# Editing a minibinder against a hemerythrin-like protein

A binder at this site had to meet several kinds of chemistry at once. The target, a hemerythrin-like domain-containing protein from unclassified Nitrosomonadales, offered a greasy N-terminal stretch with exposed backbone, next to helices where methionines and an isoleucine lay among acidic side chains. Covering the nonpolar parts risked leaving those acids without water or a partner.

Target sequence: MALLWTKQLSVGNALLDADHKKLLCLVGDIEYAIETRNCHALLRALKRFMACMHVHFQNEERFARAINLPFFEHDLDHQNLRRKIQRTENELEAQNGEWHEYVMDQYAQFLGEWLIGHITGEDMMMKQELEIRSYDYEPG

Starting binder: SLLARLRAEAEELLPAFARQARRDGLANPYVHPLRFRDRRTGRPVPGVILGARNARGRTRANLVKASDPRELERSVRALRERLARR

In silico complex, binder last:
Amino acid sequence: MALLWTKQLSVGNALLDADHKKLLCLVGDIEYAIETRNCHALLRALKRFMACMHVHFQNEERFARAINLPFFEHDLDHQNLRRKIQRTENELEAQNGEWHEYVMDQYAQFLGEWLIGHITGEDMMMKQELEIRSYDYEPG
Amino acid sequence: SLLARLRAEAEELLPAFARQARRDGLANPYVHPLRFRDRRTGRPVPGVILGARNARGRTRANLVKASDPRELERSVRALRERLARR
Repeated sequence: MALLWTKQLSVGNALLDADHKKLLCLVGDIEYAIETRNCHALLRALKRFMACMHVHFQNEERFARAINLPFFEHDLDHQNLRRKIQRTENELEAQNGEWHEYVMDQYAQFLGEWLIGHITGEDMMMKQELEIRSYDYEPG
Repeated sequence: SLLARLRAEAEELLPAFARQARRDGLANPYVHPLRFRDRRTGRPVPGVILGARNARGRTRANLVKASDPRELERSVRALRERLARR
């Protein structure tokens, strides 16, 4: 089930909210590729998700430094996610696009759960400091 | 309402979630209700996060969402089973 970003997920910043909107759409694209058993679309969506997550992590680091939040354990969660997605990509390529449907359905649920958990837990930690600034604030 | 029911089920499961989170060194478990929308249909999808975090940016979370009471029962059962495995 592909979910839309709503303002309840806002962290009070335009750049970070835009990142979250893009990532939610990509999770939906991954879910659709799994539903339609389209391995090429799945691999493309996974690569695009990781590219957007990389940019998002860089943005989060920049914001955390600017507002003096301790952020260094955030990186552990990011590294673990990156390794899991890379392993899935490698397995799909090695098996010529064959996969266990049950495993792939659980994988899609995991990504959605991880992303919403990330937004509501880690990114909301920044919200208190970001709300006292303009919505379109960007650190220099 | 469906959201209220989801929230109540999540609060009941929170101790089991908290036990697993503590094994990862995470404290201060919480329940966070949300109202999603389905991208394809535009219909509201109530949901709840069970979460825990530390002061250094690490988090753990589970999500339960449902569009109707049968999906609610399935989603809650699945989460209960996941939380019982450890």

The 86-residue binder met the site mainly through three strands and their loops. All structures and effects on binding here came from computation, not experiment. Each mutant was built on the parent, the best design up to that point. Edited positions belong to the binder, and target residues are labelled as such.

Mutant 1. The R56F+R82D variant was expected to bind less tightly than the parent. In a binder loop, R56 had formed a salt bridge with target E73. Phenylalanine kept backbone hydrogen bonding and added packing against target P70 and F72, but could not pair with the acid. In the binder's second helix, R82D removed the salt bridge to target E113. Either lost charge pair could have contributed.

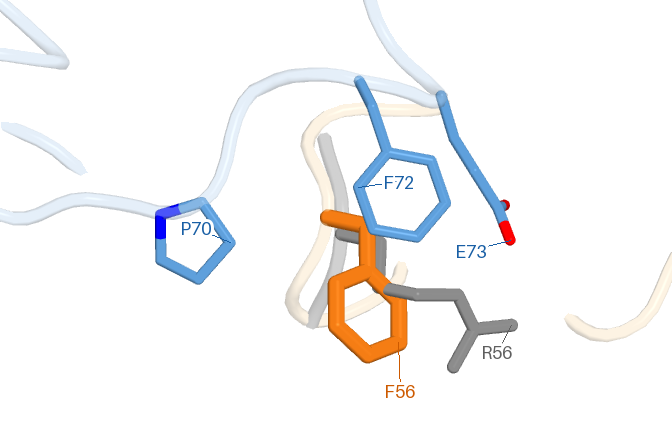
R56F beside target P70, F72 and E73, with the old side chain gray, the new one orange and target residues blue. Throughout, dashed lines are the polar contacts of just the one model drawn; the text follows the consensus of the predictions, so the two can differ.

Mutant 2. Carrying N54L, the binder was predicted to be far weaker than the parent. N54, on the second strand, had hydrogen-bonded to target E73. Leucine is similar in size but has no side-chain donor, and it hardly reached the acid. Binder R56 also lost its backbone bond to that residue, suggesting that the asparagine helped position the neighboring loop.

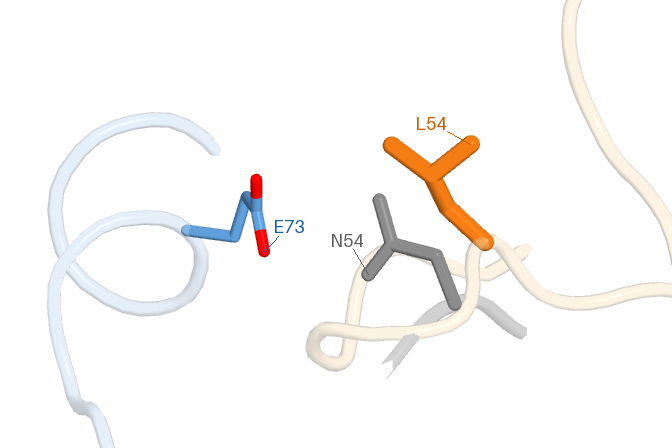
N54L beside target E73.

Mutant 3. R53Y made predicted binding stronger, and this mutant became the parent. On the second strand, arginine had rested against target G121 and M125, whereas tyrosine lay against M124 and M125. An aromatic face plausibly suited those flexible, nonpolar methionines better. Binder Y30 also gained hydrogen bonds to target T120 and the G121 backbone, although the first strand gave up some contacts near the target's N-terminus.

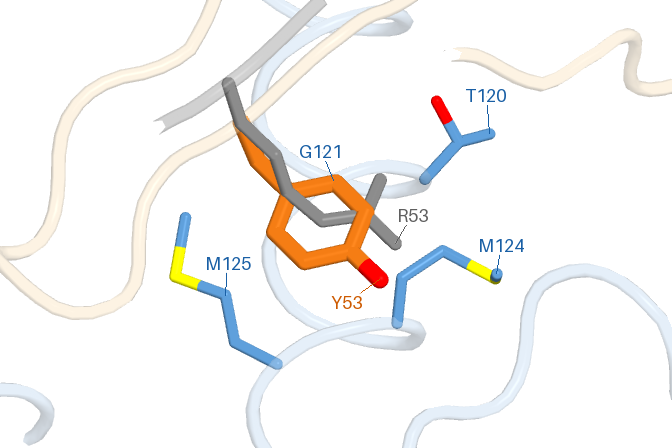
R53Y with target T120, G121, M124 and M125.

Mutant 4. The A61M+K65R variant was expected to bind far less tightly than the parent. Both edits lay on the third strand. A61 had only grazed target E113 and G117, while methionine packed against E113. Arginine met target M1 much as lysine had. Elsewhere, binder N54 lost its hydrogen bond to target E73, and binder R58 its salt bridge to target D77. Added bulk may have unsettled the strand, though the edits were not tested separately.

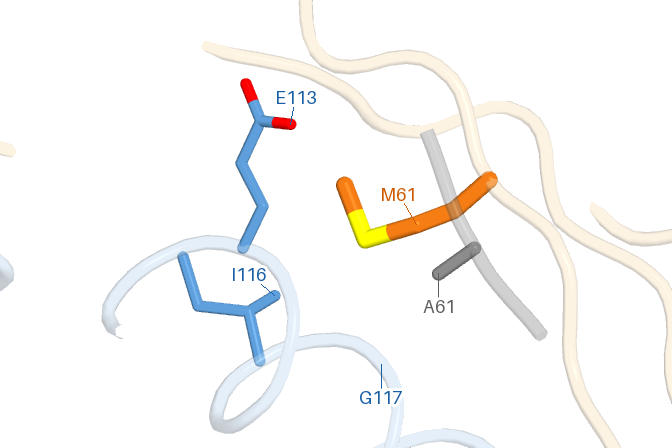
A61M with target E113, I116 and G117.

Mutant 5. With G57A+A61S, the binder was predicted to be much weaker than the parent. G57, on the third strand, had sat at the fringe of target F71, H74, D77 and M125, and A61 had also made only glancing contact. The mutant had no reliable bound structure, so its contacts could not explain the result. Glycine permits tight approaches and unusual backbone angles, either of which might have mattered.

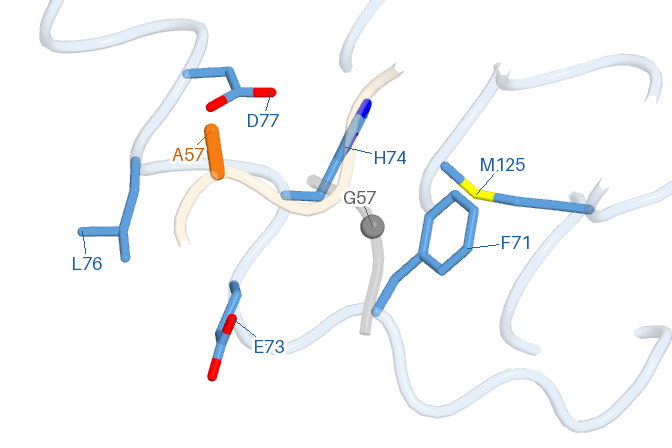
G57A, laid onto the parent's pose, with target F71, E73, H74, L76, D77 and M125.

Mutant 6. H32F+L79A strengthened predicted binding, and both edits passed into the new parent. On the first strand, histidine had hydrogen-bonded to the backbone of target Q8 and packed against Q8 and T120. Phenylalanine gave up the bond, kept the packing and reached target L9, a natural partner for a nonpolar ring. Position 79, in the second helix, had no lasting target contact either way, but nearby binder R82 regained its salt bridge to target E113. The ring offered the more direct explanation, though an indirect contribution from L79A remained possible.

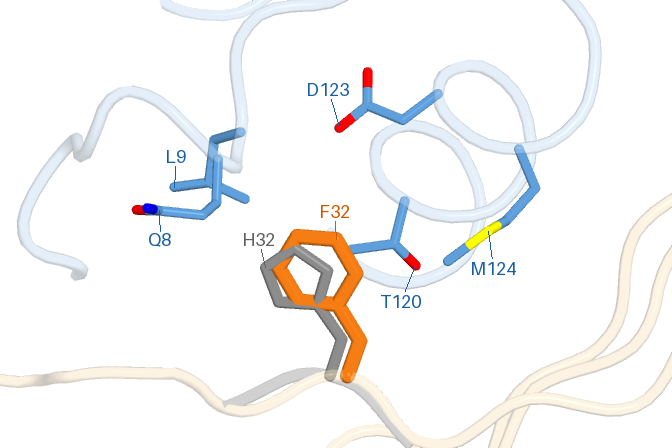
H32F with target Q8, L9, T120, D123 and M124.

Mutant 7. The R37F+Y53F variant was expected to bind less tightly than the parent. On the first strand, F37 preserved the arginine's backbone bond to target A2 and its packing on target L4. F53 still covered the target's M124 and M125. These unchanged contacts explained little, but binder R35 lost its backbone pairing with target L4, and binder F32 slipped off target L9.

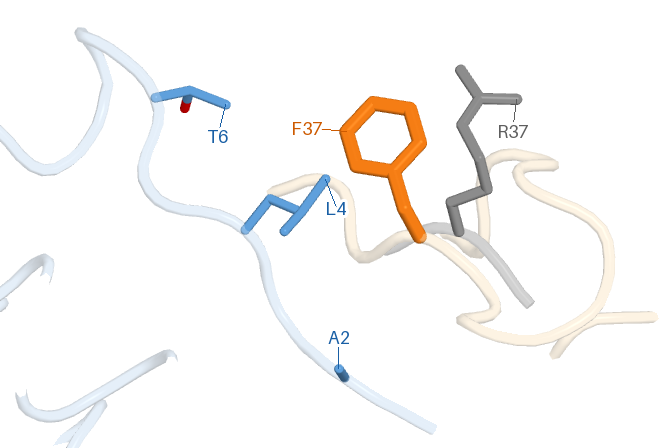
R37F with target A2, L4 and T6.

Mutant 8. Carrying F32N+D38V, the binder was predicted to be far weaker than the parent. The small, polar asparagine just brushed target T120, abandoning the ring's packing on Q8 and L9. Further along the first strand, valine touched target M1 as aspartate had. Binder Y30 also lost packing against target T120 and G121. Removing the ring seemed the likelier cause, though it was not isolated.

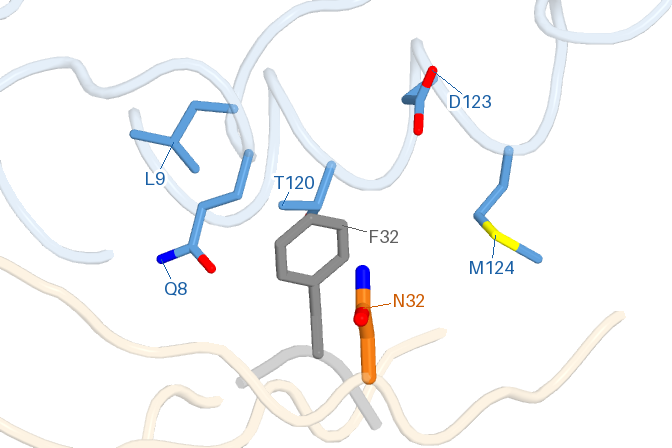
F32N with target Q8, L9, T120, D123 and M124.

Mutant 9. L34N+R56Y made modelled binding much weaker. L34, on the first strand, had packed against target L3 and I116. Asparagine left that greasy pair and hydrogen-bonded to target T6, while binder R35 lost its backbone pairing with target L4. In the loop, tyrosine added packing on target P70 and F72 but lost the backbone bond to F72. As in mutant 1, a ring at 56 came with a predicted loss, again alongside another edit.

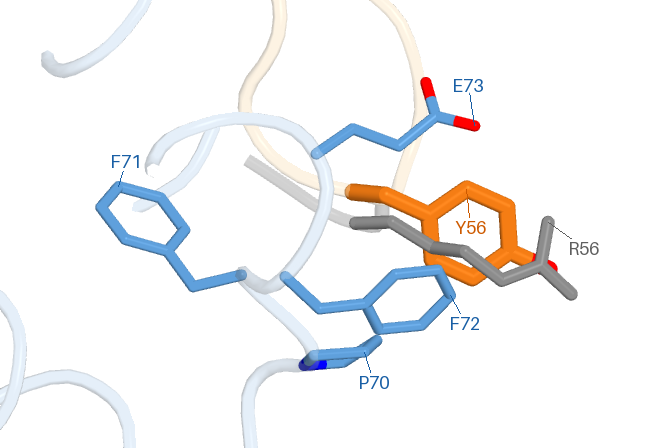
R56Y with target P70, F71, F72 and E73.

Mutant 10. The D38F variant was expected to bind far less tightly than the parent. Aspartate had touched target M1, and phenylalanine reached L3 as well. However, binder L34 came away from target L3 and I116, binder F32 left target L9, and the first strand formed new backbone bonds. The ring apparently won its local contact by rearranging a strand that was already well packed.

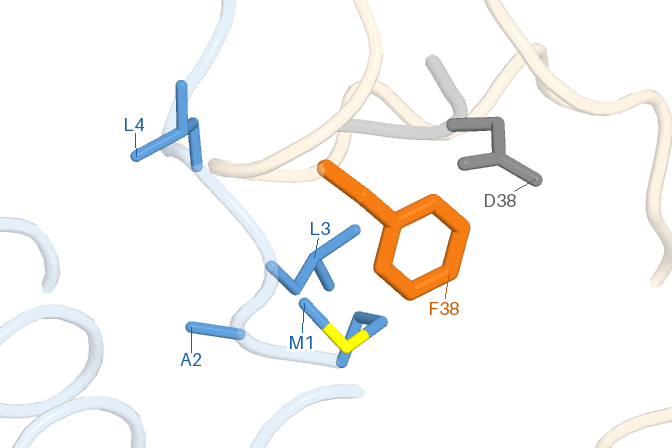
D38F, with the old binder laid onto the new pose, beside target M1, A2, L3 and L4.

Mutant 11. With G57N+A61S, the binder was predicted to be much weaker than the parent. Polar side chains replaced the glycine near target H74 and D77 and the alanine near target G117, and no dependable pose emerged. Because mutant 5 also contained A61S, the shared serine could have explained both results as readily as the loss of glycine.

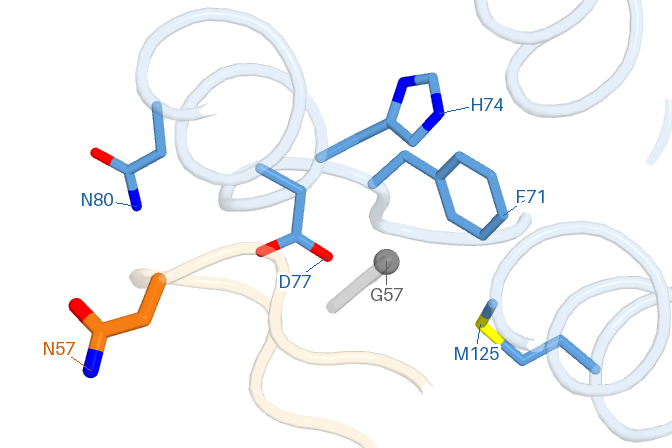
G57N, laid onto the parent's pose, with target F71, H74, D77, N80 and M125.

Mutant 12. R39Q weakened predicted binding. In the loop after the first strand, arginine had packed against target A2. Glutamine kept that contact, added a backbone bond to it and reached target L4. Yet binder F32 lost target Q8 and L9, and binder L34 lost target L3. As with D38F, a gain at this end of the strand seemed to cost more valuable packing further back.

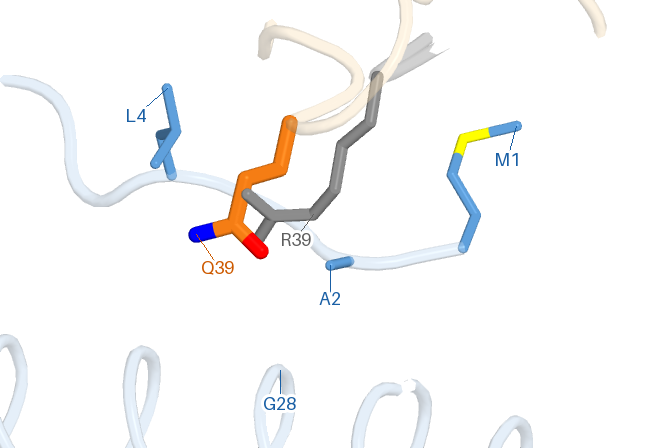
R39Q with target M1, A2, L4 and G28.

Mutant 13. The Y53R+T59S variant was expected to bind less tightly than the parent. The restored arginine hydrogen-bonded to the backbone of target T120 and G121 and kept M125, but neither it nor binder Y30 now covered target M124. On the third strand, serine retained threonine's backbone bond to target D77, while its side-chain bond moved to target E122. The result agreed with mutant 3 in favoring tyrosine at 53, although T59S may have contributed.

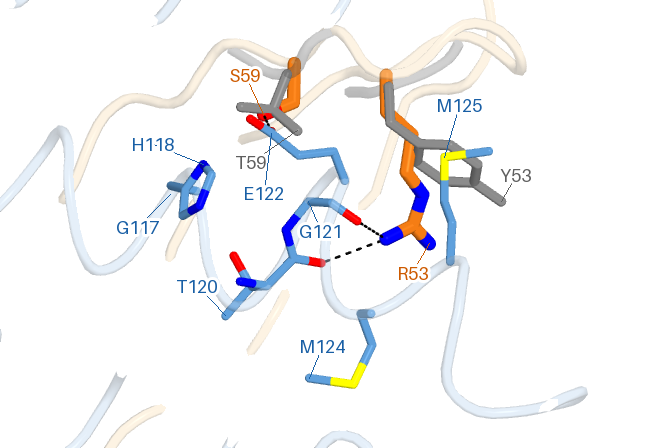
Y53R+T59S with target G117, H118, T120, G121, E122, M124 and M125.

Mutant 14. Carrying L34N+N54A, the binder was predicted to be far weaker than the parent. These edits removed both the leucine that had packed on target L3 and I116 and the amide that had bonded to target E73. No trustworthy pose was obtained, so the cost could not be traced to either position.

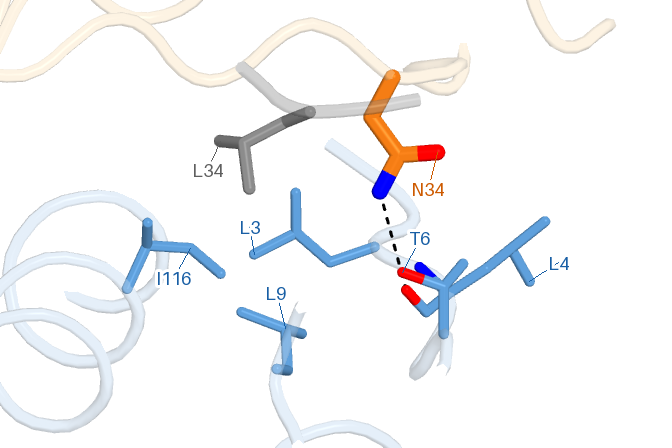
L34N with target L3, L4, T6, L9 and I116.

Mutant 15. L34E+F36Y made computed binding much weaker. Like asparagine in mutant 9, glutamate bonded to target T6 in place of packing on L3 and I116. F36, also on the first strand, had spanned target M1, A2, L3 and I116, but tyrosine retained only L3. A charge and a hydroxyl were probably poor matches for this nonpolar patch.

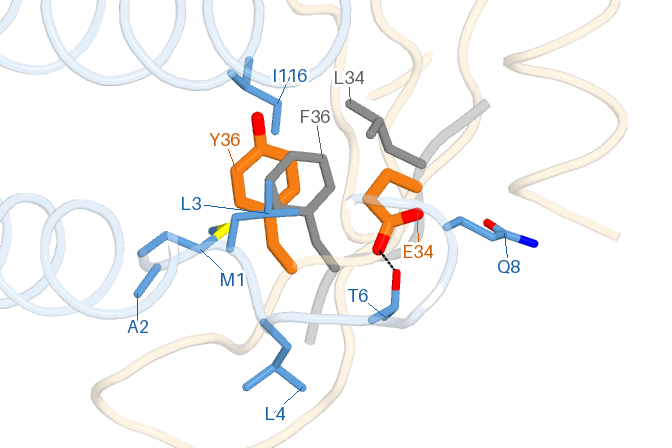
L34E+F36Y with target M1, A2, L3, L4, T6, Q8 and I116.

Mutant 16. The R37L+I49W variant was expected to bind far less tightly than the parent. Leucine preserved the arginine's contacts with target A2 and L4. On the second strand, I49 had packed on target I116, and tryptophan spread onto E113 and G117 too. The binder shifted, F36 lost target I116, and Y30 lost its bond to the target G121 backbone. The large indole may have crowded its neighbors out of place.

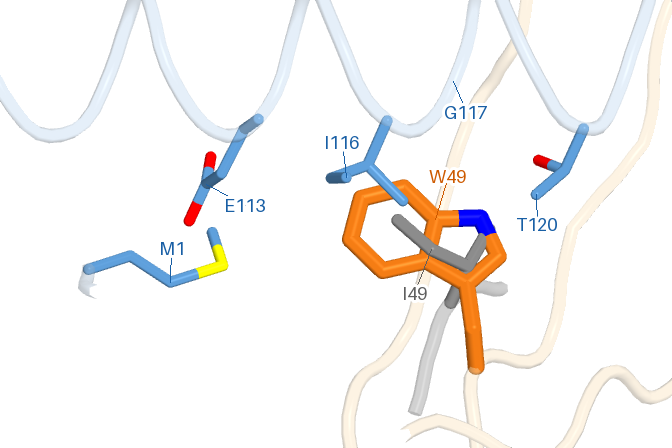
I49W with target M1, E113, I116, G117 and T120.

The best design was mutant 6, which carried H32F+R53Y+L79A. It had a confidently modelled interface and was predicted to bind far better than the starting binder.

Final binder: SLLARLRAEAEELLPAFARQARRDGLANPYVFPLRFRDRRTGRPVPGVILGAYNARGRTRANLVKASDPRELERSVRAARERLARR

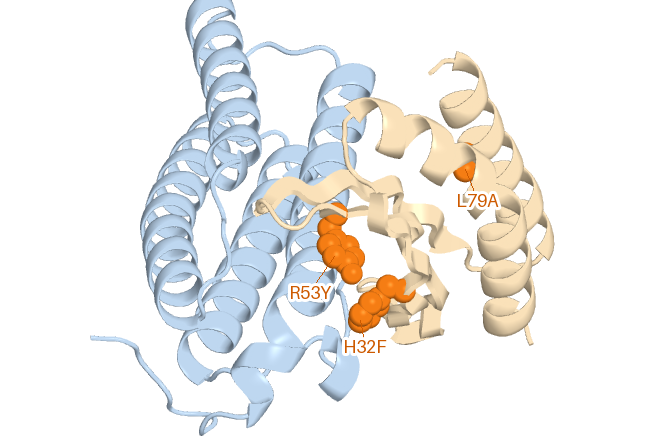
The final complex, with the target pale blue, the binder pale orange and side chains that differ from the start as orange spheres.

For this target, the predictions favored nonpolar side chains that fitted without displacing their neighbors. Binder L34, F36 and I49 covered the patch around target L3 and I116, and F32 reached target L9. Binder Y53 and Y30 supplied aromatic cover around target M124, with Y30 also hydrogen-bonding. The backbone of binder R35 and R37 paired with target L4 and A2.

At the target's acids, the favored design kept polar partners: binder N54 for E73, R58 and T59 for D77, and R82 for E113. It also kept R39 and R56, along with the small G57 and A61.

The predictions argued against a leucine at 54, a ring at 38 and a glutamine at 39. Less certainly, since these edits came in pairs, they discouraged polar residues at 32, 34 and 36, rings at 56, and larger side chains at 49, 57 and 61. Above all, they disfavored new contacts gained at the expense of the existing fit.